Scientist: The target is a RelE/ParE family toxin from a type II toxin-antitoxin system of Actinomycetes, possibly just one domain of it. The binder is a nanobody, and both chains are numbered sequentially, with no antibody numbering scheme.

The target sequence is MRDYQTVLTAAALRSLRSVPPRVAEPLVAFIFGSLADAPRRRGKPLQRELEGRWSARRGDYRIVYRLDEDTKTMCLLKIDHRADMYRPR

The starting nanobody is EVQLLESGGGLVQPGGSLRLSCAASGRTFSITQMAWFRQAPGKERELVSEITLFDVTQYADSVKGRFTISRDNSKNTLYLQMNSLKPEDTAVYYCNAVALINDDTYAYWGQGTLVTVSS

Here is the predicted structure of the unmutated complex.
Amino acid sequence: MRDYQTVLTAAALRSLRSVPPRVAEPLVAFIFGSLADAPRRRGKPLQRELEGRWSARRGDYRIVYRLDEDTKTMCLLKIDHRADMYRPR
Amino acid sequence: EVQLLESGGGLVQPGGSLRLSCAASGRTFSITQMAWFRQAPGKERELVSEITLFDVTQYADSVKGRFTISRDNSKNTLYLQMNSLKPEDTAVYYCNAVALINDDTYAYWGQGTLVTVSS
Repeated sequence: MRDYQTVLTAAALRSLRSVPPRVAEPLVAFIFGSLADAPRRRGKPLQRELEGRWSARRGDYRIVYRLDEDTKTMCLLKIDHRADMYRPR
Repeated sequence: EVQLLESGGGLVQPGGSLRLSCAASGRTFSITQMAWFRQAPGKERELVSEITLFDVTQYADSVKGRFTISRDNSKNTLYLQMNSLKPEDTAVYYCNAVALINDDTYAYWGQGTLVTVSS
């Protein structure tokens, strides 16, 4: 049973639009499917100044999100390519 | 803003079919995803199906193979084709849309349409 509805931020949408469609489609399917089904199990909590946020990996991409338990929402904050993970935003 | 209006609910016998519609109006170009939720009496609202970017669709396990989500962008209308209906599908069905407006994310809900599956 799916616990969370996934929603996008403007930054996450821009990230998805900047990747080739053949990569973006399976990534979206993972995010809205398997990840949304179990975001705590399939991701890892981030620490320090990023506390309250989560990260999951699919291929060469990292998905950063937060969970809102009151609304049962997984909010996608950004999607980074592995090589660009530390680039300032 | 986005306004959503559902229709197509009703009383149907087990094994029957219904097609729900959700007409979207307002800032529809800002919509990034749409979904159907349902809520049966005494239960939490649950995601039934959603359609997202690239027309990627998702379904609750309980409806896979029986329900089909689709949309007609020329009419700004979301559909849910419900086949092989069971009594446990009885619920109020809600249309949901998520939109990005001025870099903020907003969720919009319809008023709901009742589906009753009973002999």

Where is the site?

Colleague: It covers the target's N-terminal end, including R2 and a strand from Q5 to L8, and helical surface carrying A10, L13, R14, V28 and F32. All structures and binding effects here are computed, not measured.

Scientist: What does the nanobody substitution L53T, in CDR2, do?

Colleague: It is predicted to diminish binding. L53 rests against the target's L13 and L16, whereas the threonine variant cannot be placed reliably. A shorter, more polar side chain probably suits those leucines less well.

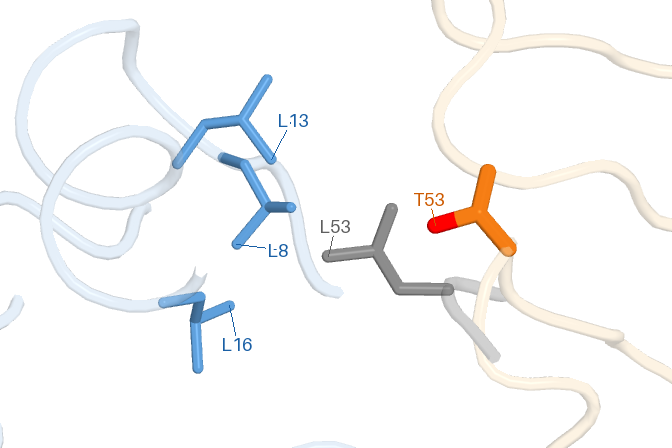
L53T is shown near target L8, L13 and L16, with the old side chain gray, the new one orange and target residues blue. Dashes in these pictures mark polar contacts in a single prediction; a bond that most other predictions lack is treated as absent in the text.

Scientist: And E50V, also in CDR2?

Colleague: Predicted affinity is lower. E50 forms a salt bridge with the target's R2, and with valine the binding arrangement becomes uncertain. Losing the charge pair is the likely cost, so the starting design stays.

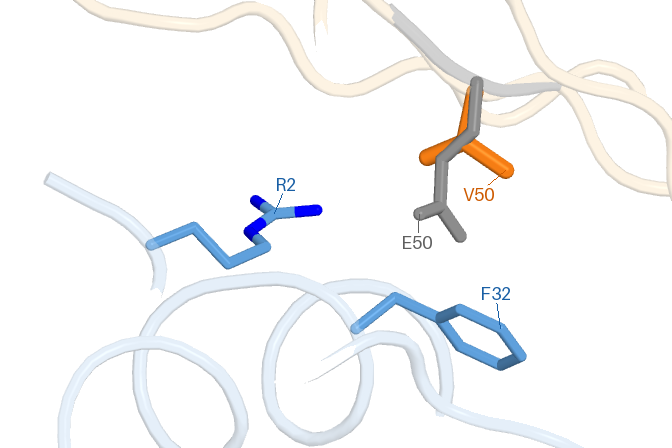
E50V is laid onto the earlier design's pose, beside target R2 and F32.

Scientist: What about L100I in CDR3?

Colleague: This variant is a far better predicted binder and becomes the best design so far. Leucine touches the target's T9, A10 and L13; isoleucine keeps these and adds L8. The two are isomers, so branching closer to the backbone presumably fits better where the target's strand runs into its helix.

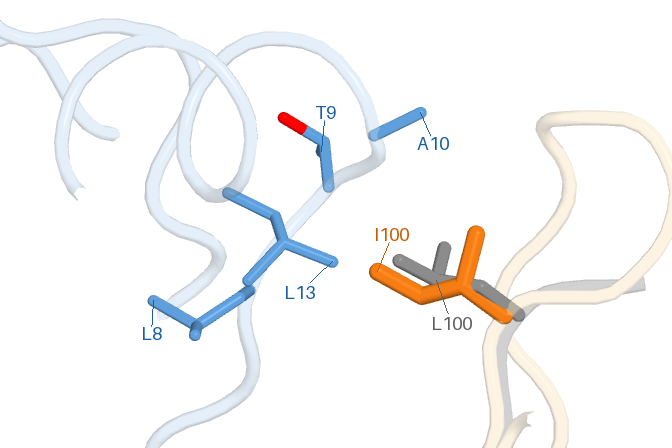
L100I is shown with target L8, T9, A10 and L13.

Scientist: With isoleucine carried forward, how does I100K fare?

Colleague: Predicted affinity decreases sharply. The isoleucine's contacts from L8 to L13 on the target give way to a complex with no dependable geometry. Lysine would bring a charge onto a largely nonpolar patch, near the target's positive R14, which may explain it.

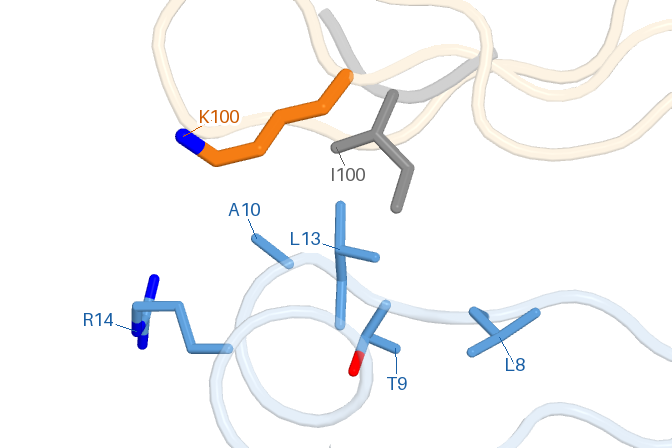
I100K is shown with target L8, T9, A10, L13 and R14.

Scientist: Suppose Q33W in CDR1 is paired with N96H in CDR3.

Colleague: The pair is computed to be strongly unfavorable. Q33 hydrogen-bonds to the backbone of the target's T6 and lies against its F32, while N96 hydrogen-bonds to its Q5. The variant has no trustworthy placement. Tryptophan may crowd the strand's edge, but the two effects cannot be separated.

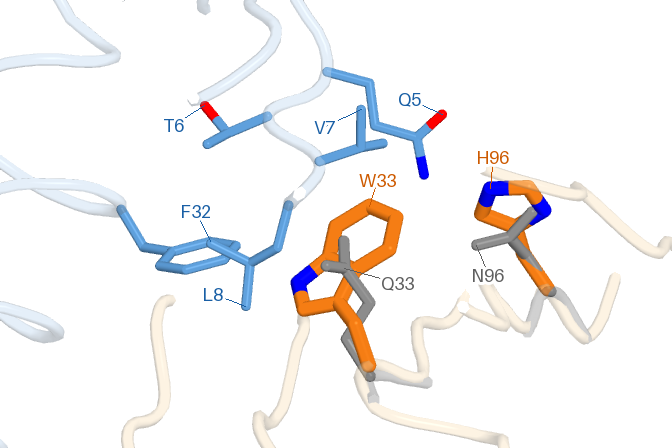
Q33W and N96H are laid onto the earlier design's pose, with target Q5, T6, V7, L8 and F32.

Scientist: And N96H together with I100L?

Colleague: That is a much poorer predicted binder than the best design so far. Histidine preserves the hydrogen bond to the target's Q5, but leucine gives up its L8. The nanobody's D103 also loses a salt bridge to target R14, though Q58 gains a hydrogen bond to the target's A29 backbone. Undoing L100I plausibly explains much of the drop, without clearing the histidine.

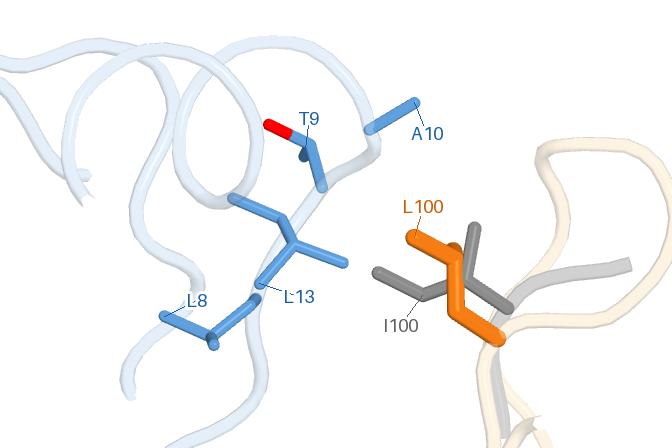
I100L is shown with target L8, T9, A10 and L13.

Scientist: What happens with T52V in CDR2 and A107I in CDR3?

Colleague: Predicted affinity increases, and both are carried forward. Valine meets the target's F32 as threonine does, but replaces a hydroxyl with a methyl group, a reasonable match for an aromatic ring. I107 reaches the target's V7, whereas alanine has no lasting contact. Either substitution, or both, could supply the gain.

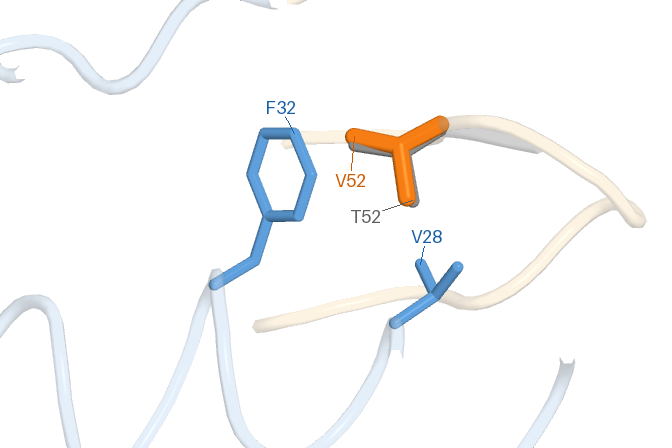
T52V is shown with target V28 and F32.

Scientist: How about T32S in CDR1, Q58V in CDR2 and I107P?

Colleague: Together they are predicted to diminish binding. Serine loses threonine's faint touch on the target's L13, valine keeps glutamine's contact with its F32, and proline lets go of its V7. The nanobody's I100 also leaves target T9, and T105 loses a hydrogen bond to the target's L8 backbone. A looser hold on the strand is a plausible cause.

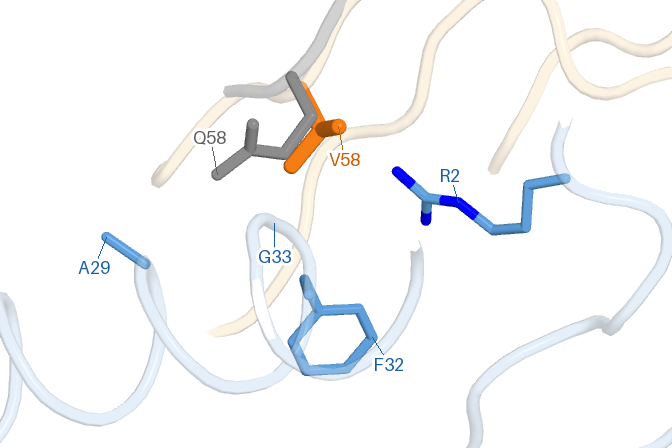
Q58V is shown with target R2, A29, F32 and G33.

Scientist: What of V56I and Q58N in CDR2, with D104V in CDR3?

Colleague: Predicted affinity is higher, making this the best design so far. I56 retains valine's contacts with the target's V28 and A29 but not E25. N58 hydrogen-bonds to the backbone of target F32, a residue that glutamine simply leans on. Position 104 makes no persistent contact either way. The new bond may help, but the credit is shared, and the gain comes despite L53 leaving target L16 and I100 leaving T9.

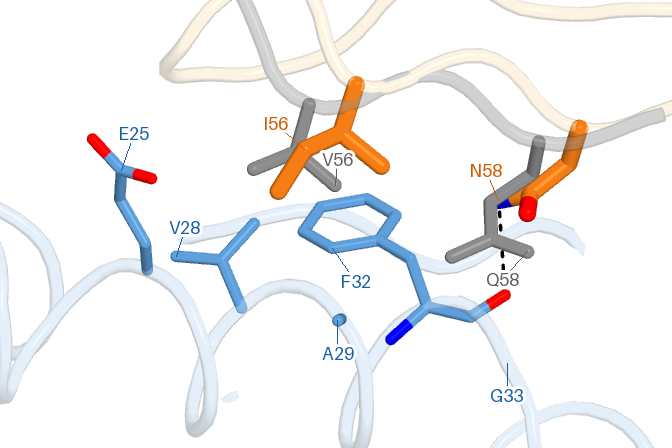
V56I and Q58N are shown with target E25, V28, A29, F32 and G33.

Scientist: From there, what do L53Y, I100Y and CDR3's D103N do?

Colleague: Predicted affinity is far lower. Y53 keeps leucine's contacts with the target's L8, L13 and V28 and adds F32, while Y100 meets its A10 and L13 as isoleucine does. N103 stays against target A10 but, being neutral, loses the R14 salt bridge. That loss may matter, as may the bulk of the rings.

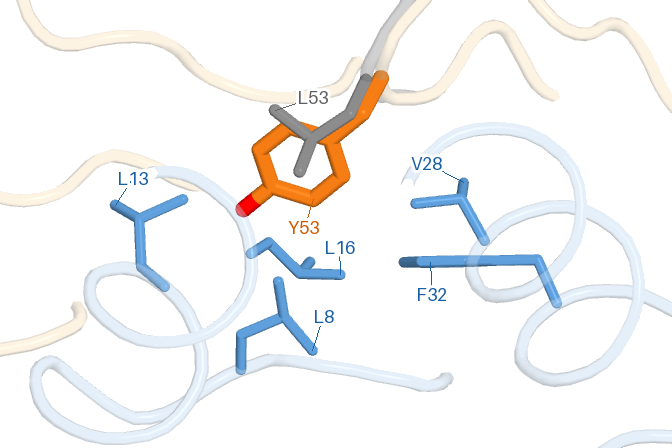
L53Y is shown with target L8, L13, L16, V28 and F32.

Scientist: And Q33V with N58W?

Colleague: They are computed to be highly unfavorable. Q33 and N58 hydrogen-bond to the target backbone at T6 and F32 respectively, and the variant yields no convincing complex. Both amides are gone, which suggests that these polar links are worth keeping, though tryptophan's size could also contribute.

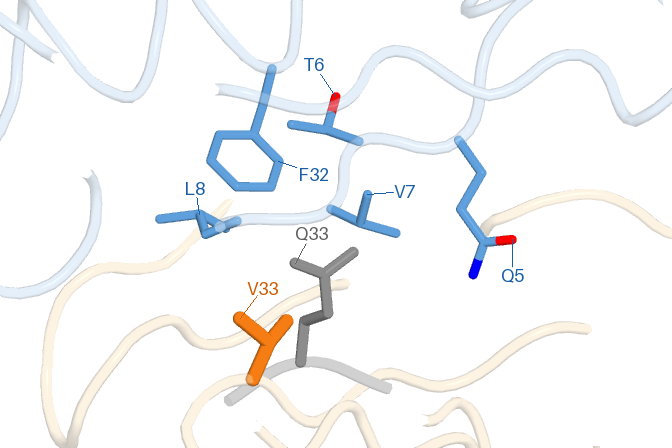
Q33V is shown with target Q5, T6, V7, L8 and F32.

Scientist: What if CDR2 takes V52W, L53H and F54N?

Colleague: Predicted affinity decreases greatly. V52 sits against the target's F32, L53 against its L8, L13 and V28, and F54 along its P21, A24, E25 and V28. The variant's position on the target is left unresolved. Enlarging one side chain and making its neighbors polar probably disrupts this hydrophobic cluster.

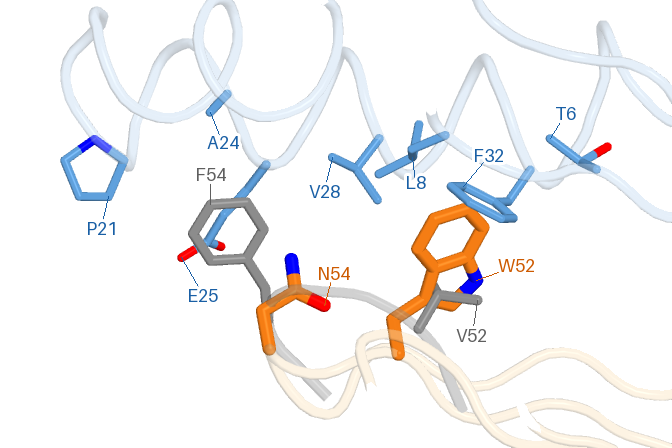
F54N and V52W are laid onto the earlier design's pose, with target T6, L8, P21, A24, E25, V28 and F32.

Scientist: What does I56W do alone?

Colleague: Predicted affinity is about unchanged, so isoleucine stays. Tryptophan extends the contact from the target's V28 and A29 to its F32 and G33. Q33 gains a hydrogen bond to the target's L8 backbone and L53 regains its L16, but N58 loses its backbone bond and framework residue E46 leaves target M1. Gains and losses appear to cancel.

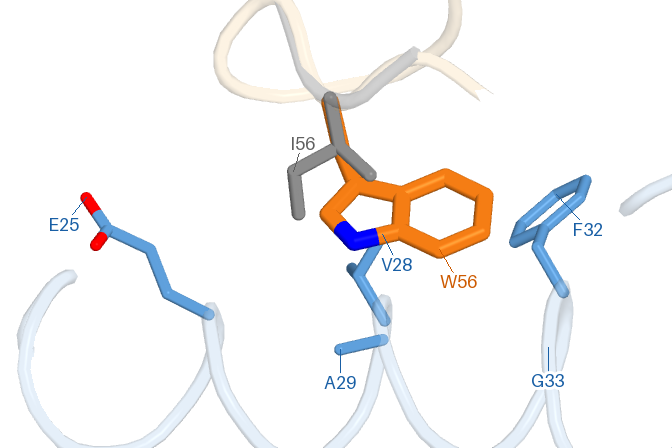
I56W is shown with target E25, V28, A29, F32 and G33.

Scientist: And Q33Y alone?

Colleague: It gives a poorer predicted binder. Tyrosine still touches the target's F32 but lacks glutamine's hydrogen bond to the T6 backbone. Contacts from the nanobody's E46, L53 and T105 to target M1, L8 and V7, respectively, also disappear. A slender amide seems to suit the strand's edge better than a ring.

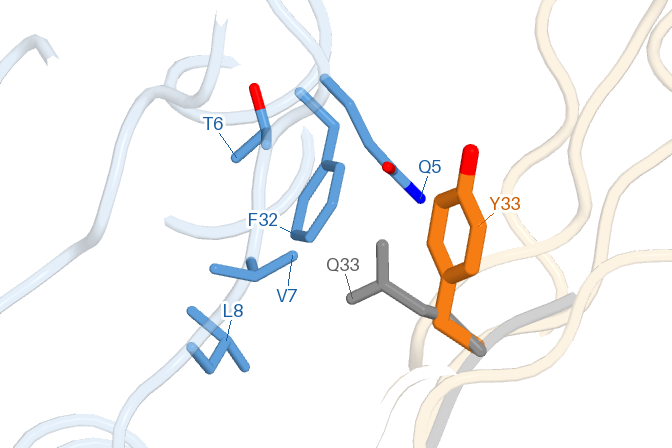
Q33Y is shown with target Q5, T6, V7, L8 and F32.

Scientist: How do E50Y, V52Y and D103M fare together?

Colleague: They are predicted to diminish binding substantially. Y50 trades the salt bridge with target R2 for contact with Q5 and a hydrogen bond to the T6 backbone. Y52 remains against target F32, and M103 keeps target A10 but loses the R14 salt bridge. Leaving both arginines without their acidic partners is a likely cause, though it is not isolated.

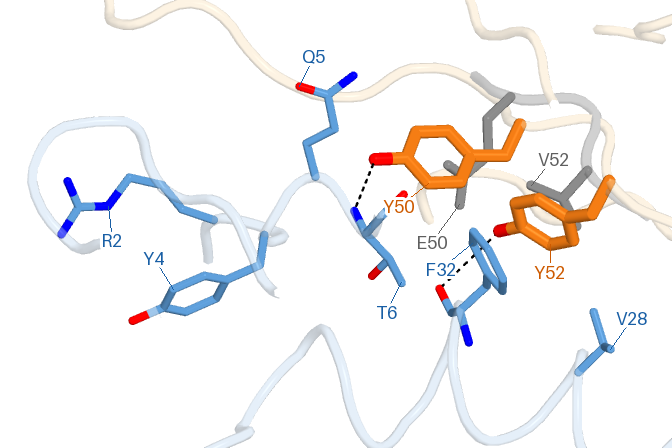
E50Y and V52Y are shown with target R2, Y4, Q5, T6, V28 and F32.

Scientist: What about F54Y and N58V, with V98F in CDR3?

Colleague: Predicted affinity is lower. Y54 covers the same target helix residues as phenylalanine. V58 touches the target's R2 and F32 but cannot make asparagine's hydrogen bond, and F98 adds target Q5 to valine's V7 contact. The lost bond, or the larger ring beside the strand, may outweigh the added contact.

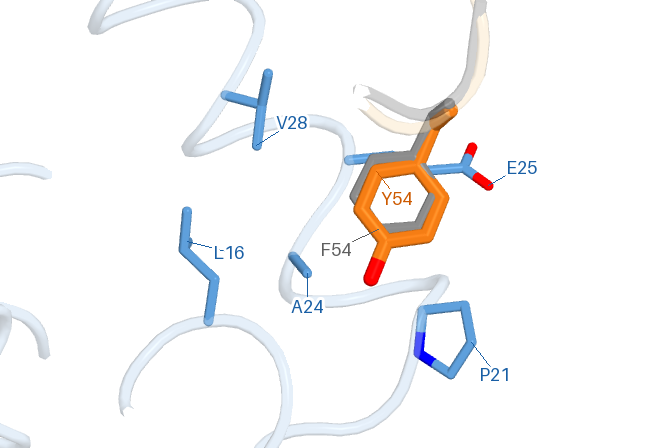
F54Y is shown with target L16, P21, A24, E25 and V28.

Scientist: And V98Y by itself?

Colleague: That is computed to be unfavorable. Tyrosine keeps valine's contact with the target's V7 and also touches and hydrogen-bonds to its Q5. I100 regains target T9, but T105 loses V7. The ring may disturb its CDR3 neighbors, although the contacts do not clearly explain the decline.

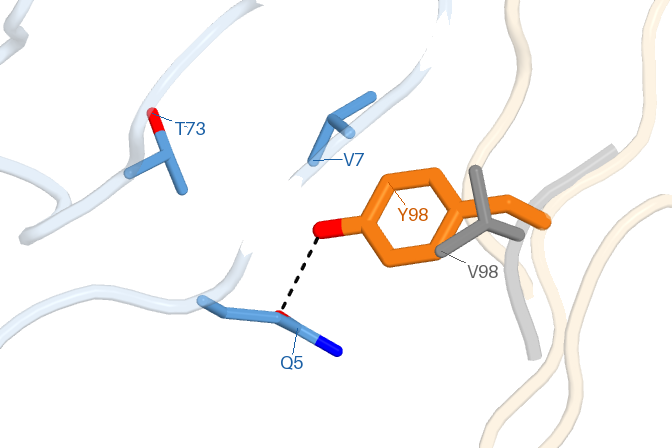
V98Y is shown with target Q5, V7 and T73.

Scientist: What comes of L53V, N96H and I107V?

Colleague: Predicted affinity decreases. V53 retains the target's L8 and V28 but loses L13, H96 preserves the bond to its Q5, and V107 only grazes its Q5 and V7, where isoleucine sits against V7. F54 and I56 also lose target P21 and A29, respectively. The shorter side chains probably fill the interface less well, though histidine may share the cost.

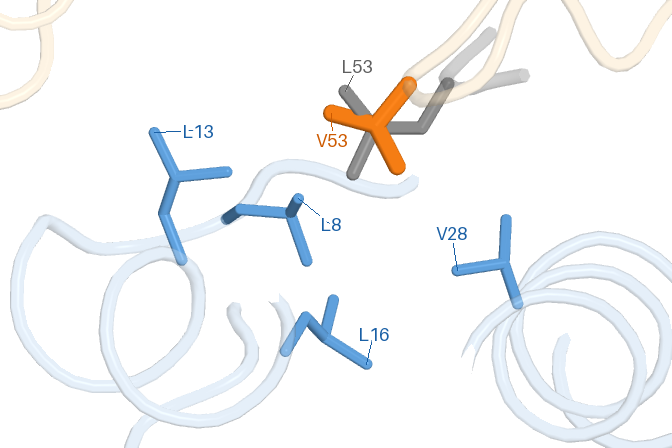
L53V is shown with target L8, L13, L16 and V28.

Scientist: And I56L, N58H and N96E?

Colleague: This variant is a poorer predicted binder than the best design so far. L56 adds the target's E25 to V28 and A29. H58 touches and hydrogen-bonds to target R2 in place of the F32 backbone, while E96 keeps the bond to target Q5. Losing the backbone bond or adding a charge at 96 may be costly, but the contacts do not settle it.

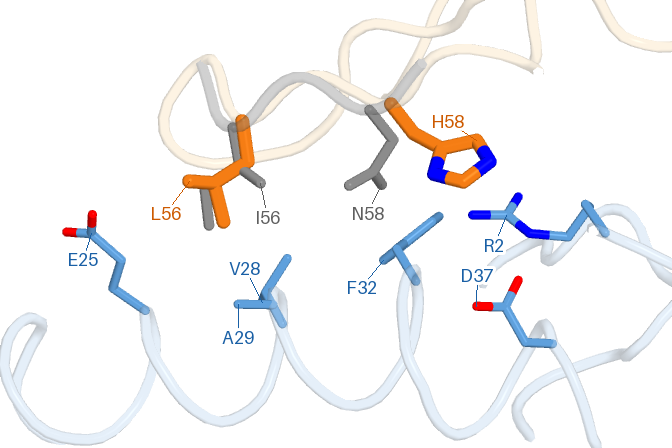
I56L and N58H are shown with target R2, E25, V28, A29, F32 and D37.

Scientist: Which design is best overall?

Colleague: The one carrying T52V, V56I, Q58N, L100I, D104V and A107I. It is a far better predicted binder than the start, and its interface is modelled with confidence.

Its sequence is EVQLLESGGGLVQPGGSLRLSCAASGRTFSITQMAWFRQAPGKERELVSEIVLFDITNYADSVKGRFTISRDNSKNTLYLQMNSLKPEDTAVYYCNAVAIINDVTYIYWGQGTLVTVSS

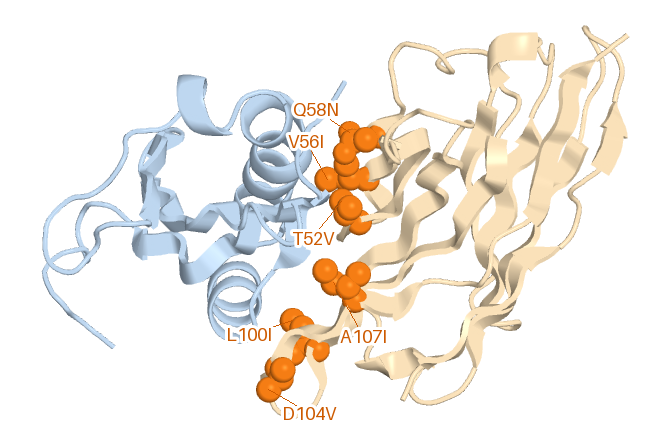
The whole final complex is shown with the target pale blue, the binder pale orange and side chains that differ from the start as orange spheres.

Scientist: So what does this target want from a binder?

Colleague: The predictions favor closely fitting nonpolar side chains. In CDR2, V52, L53, F54 and I56 cover the target's hydrophobic surface around L13, V28 and F32. In CDR3, V98 and I107 flank target V7, and I100 meets its A10 and L13. Isoleucine over leucine at 100 is the clearest single gain.

Around these, they favor amides at 33, 58 and 96, bonding to the target's T6 backbone, F32 backbone and Q5, and T105 bonding to its L8 backbone. Acids at 50 and 103 pair with target R2 and R14. The evidence is most direct for Q33 and E50, since positions 58, 96 and 103 change only alongside others and 105 is never varied.

The predictions argue against losing those charge pairs, shortening L53, placing lysine at 100, or putting aromatic rings at 33 and 98. Position 56 tolerates tryptophan without benefit, so extra contact alone is no reason to expect higher affinity.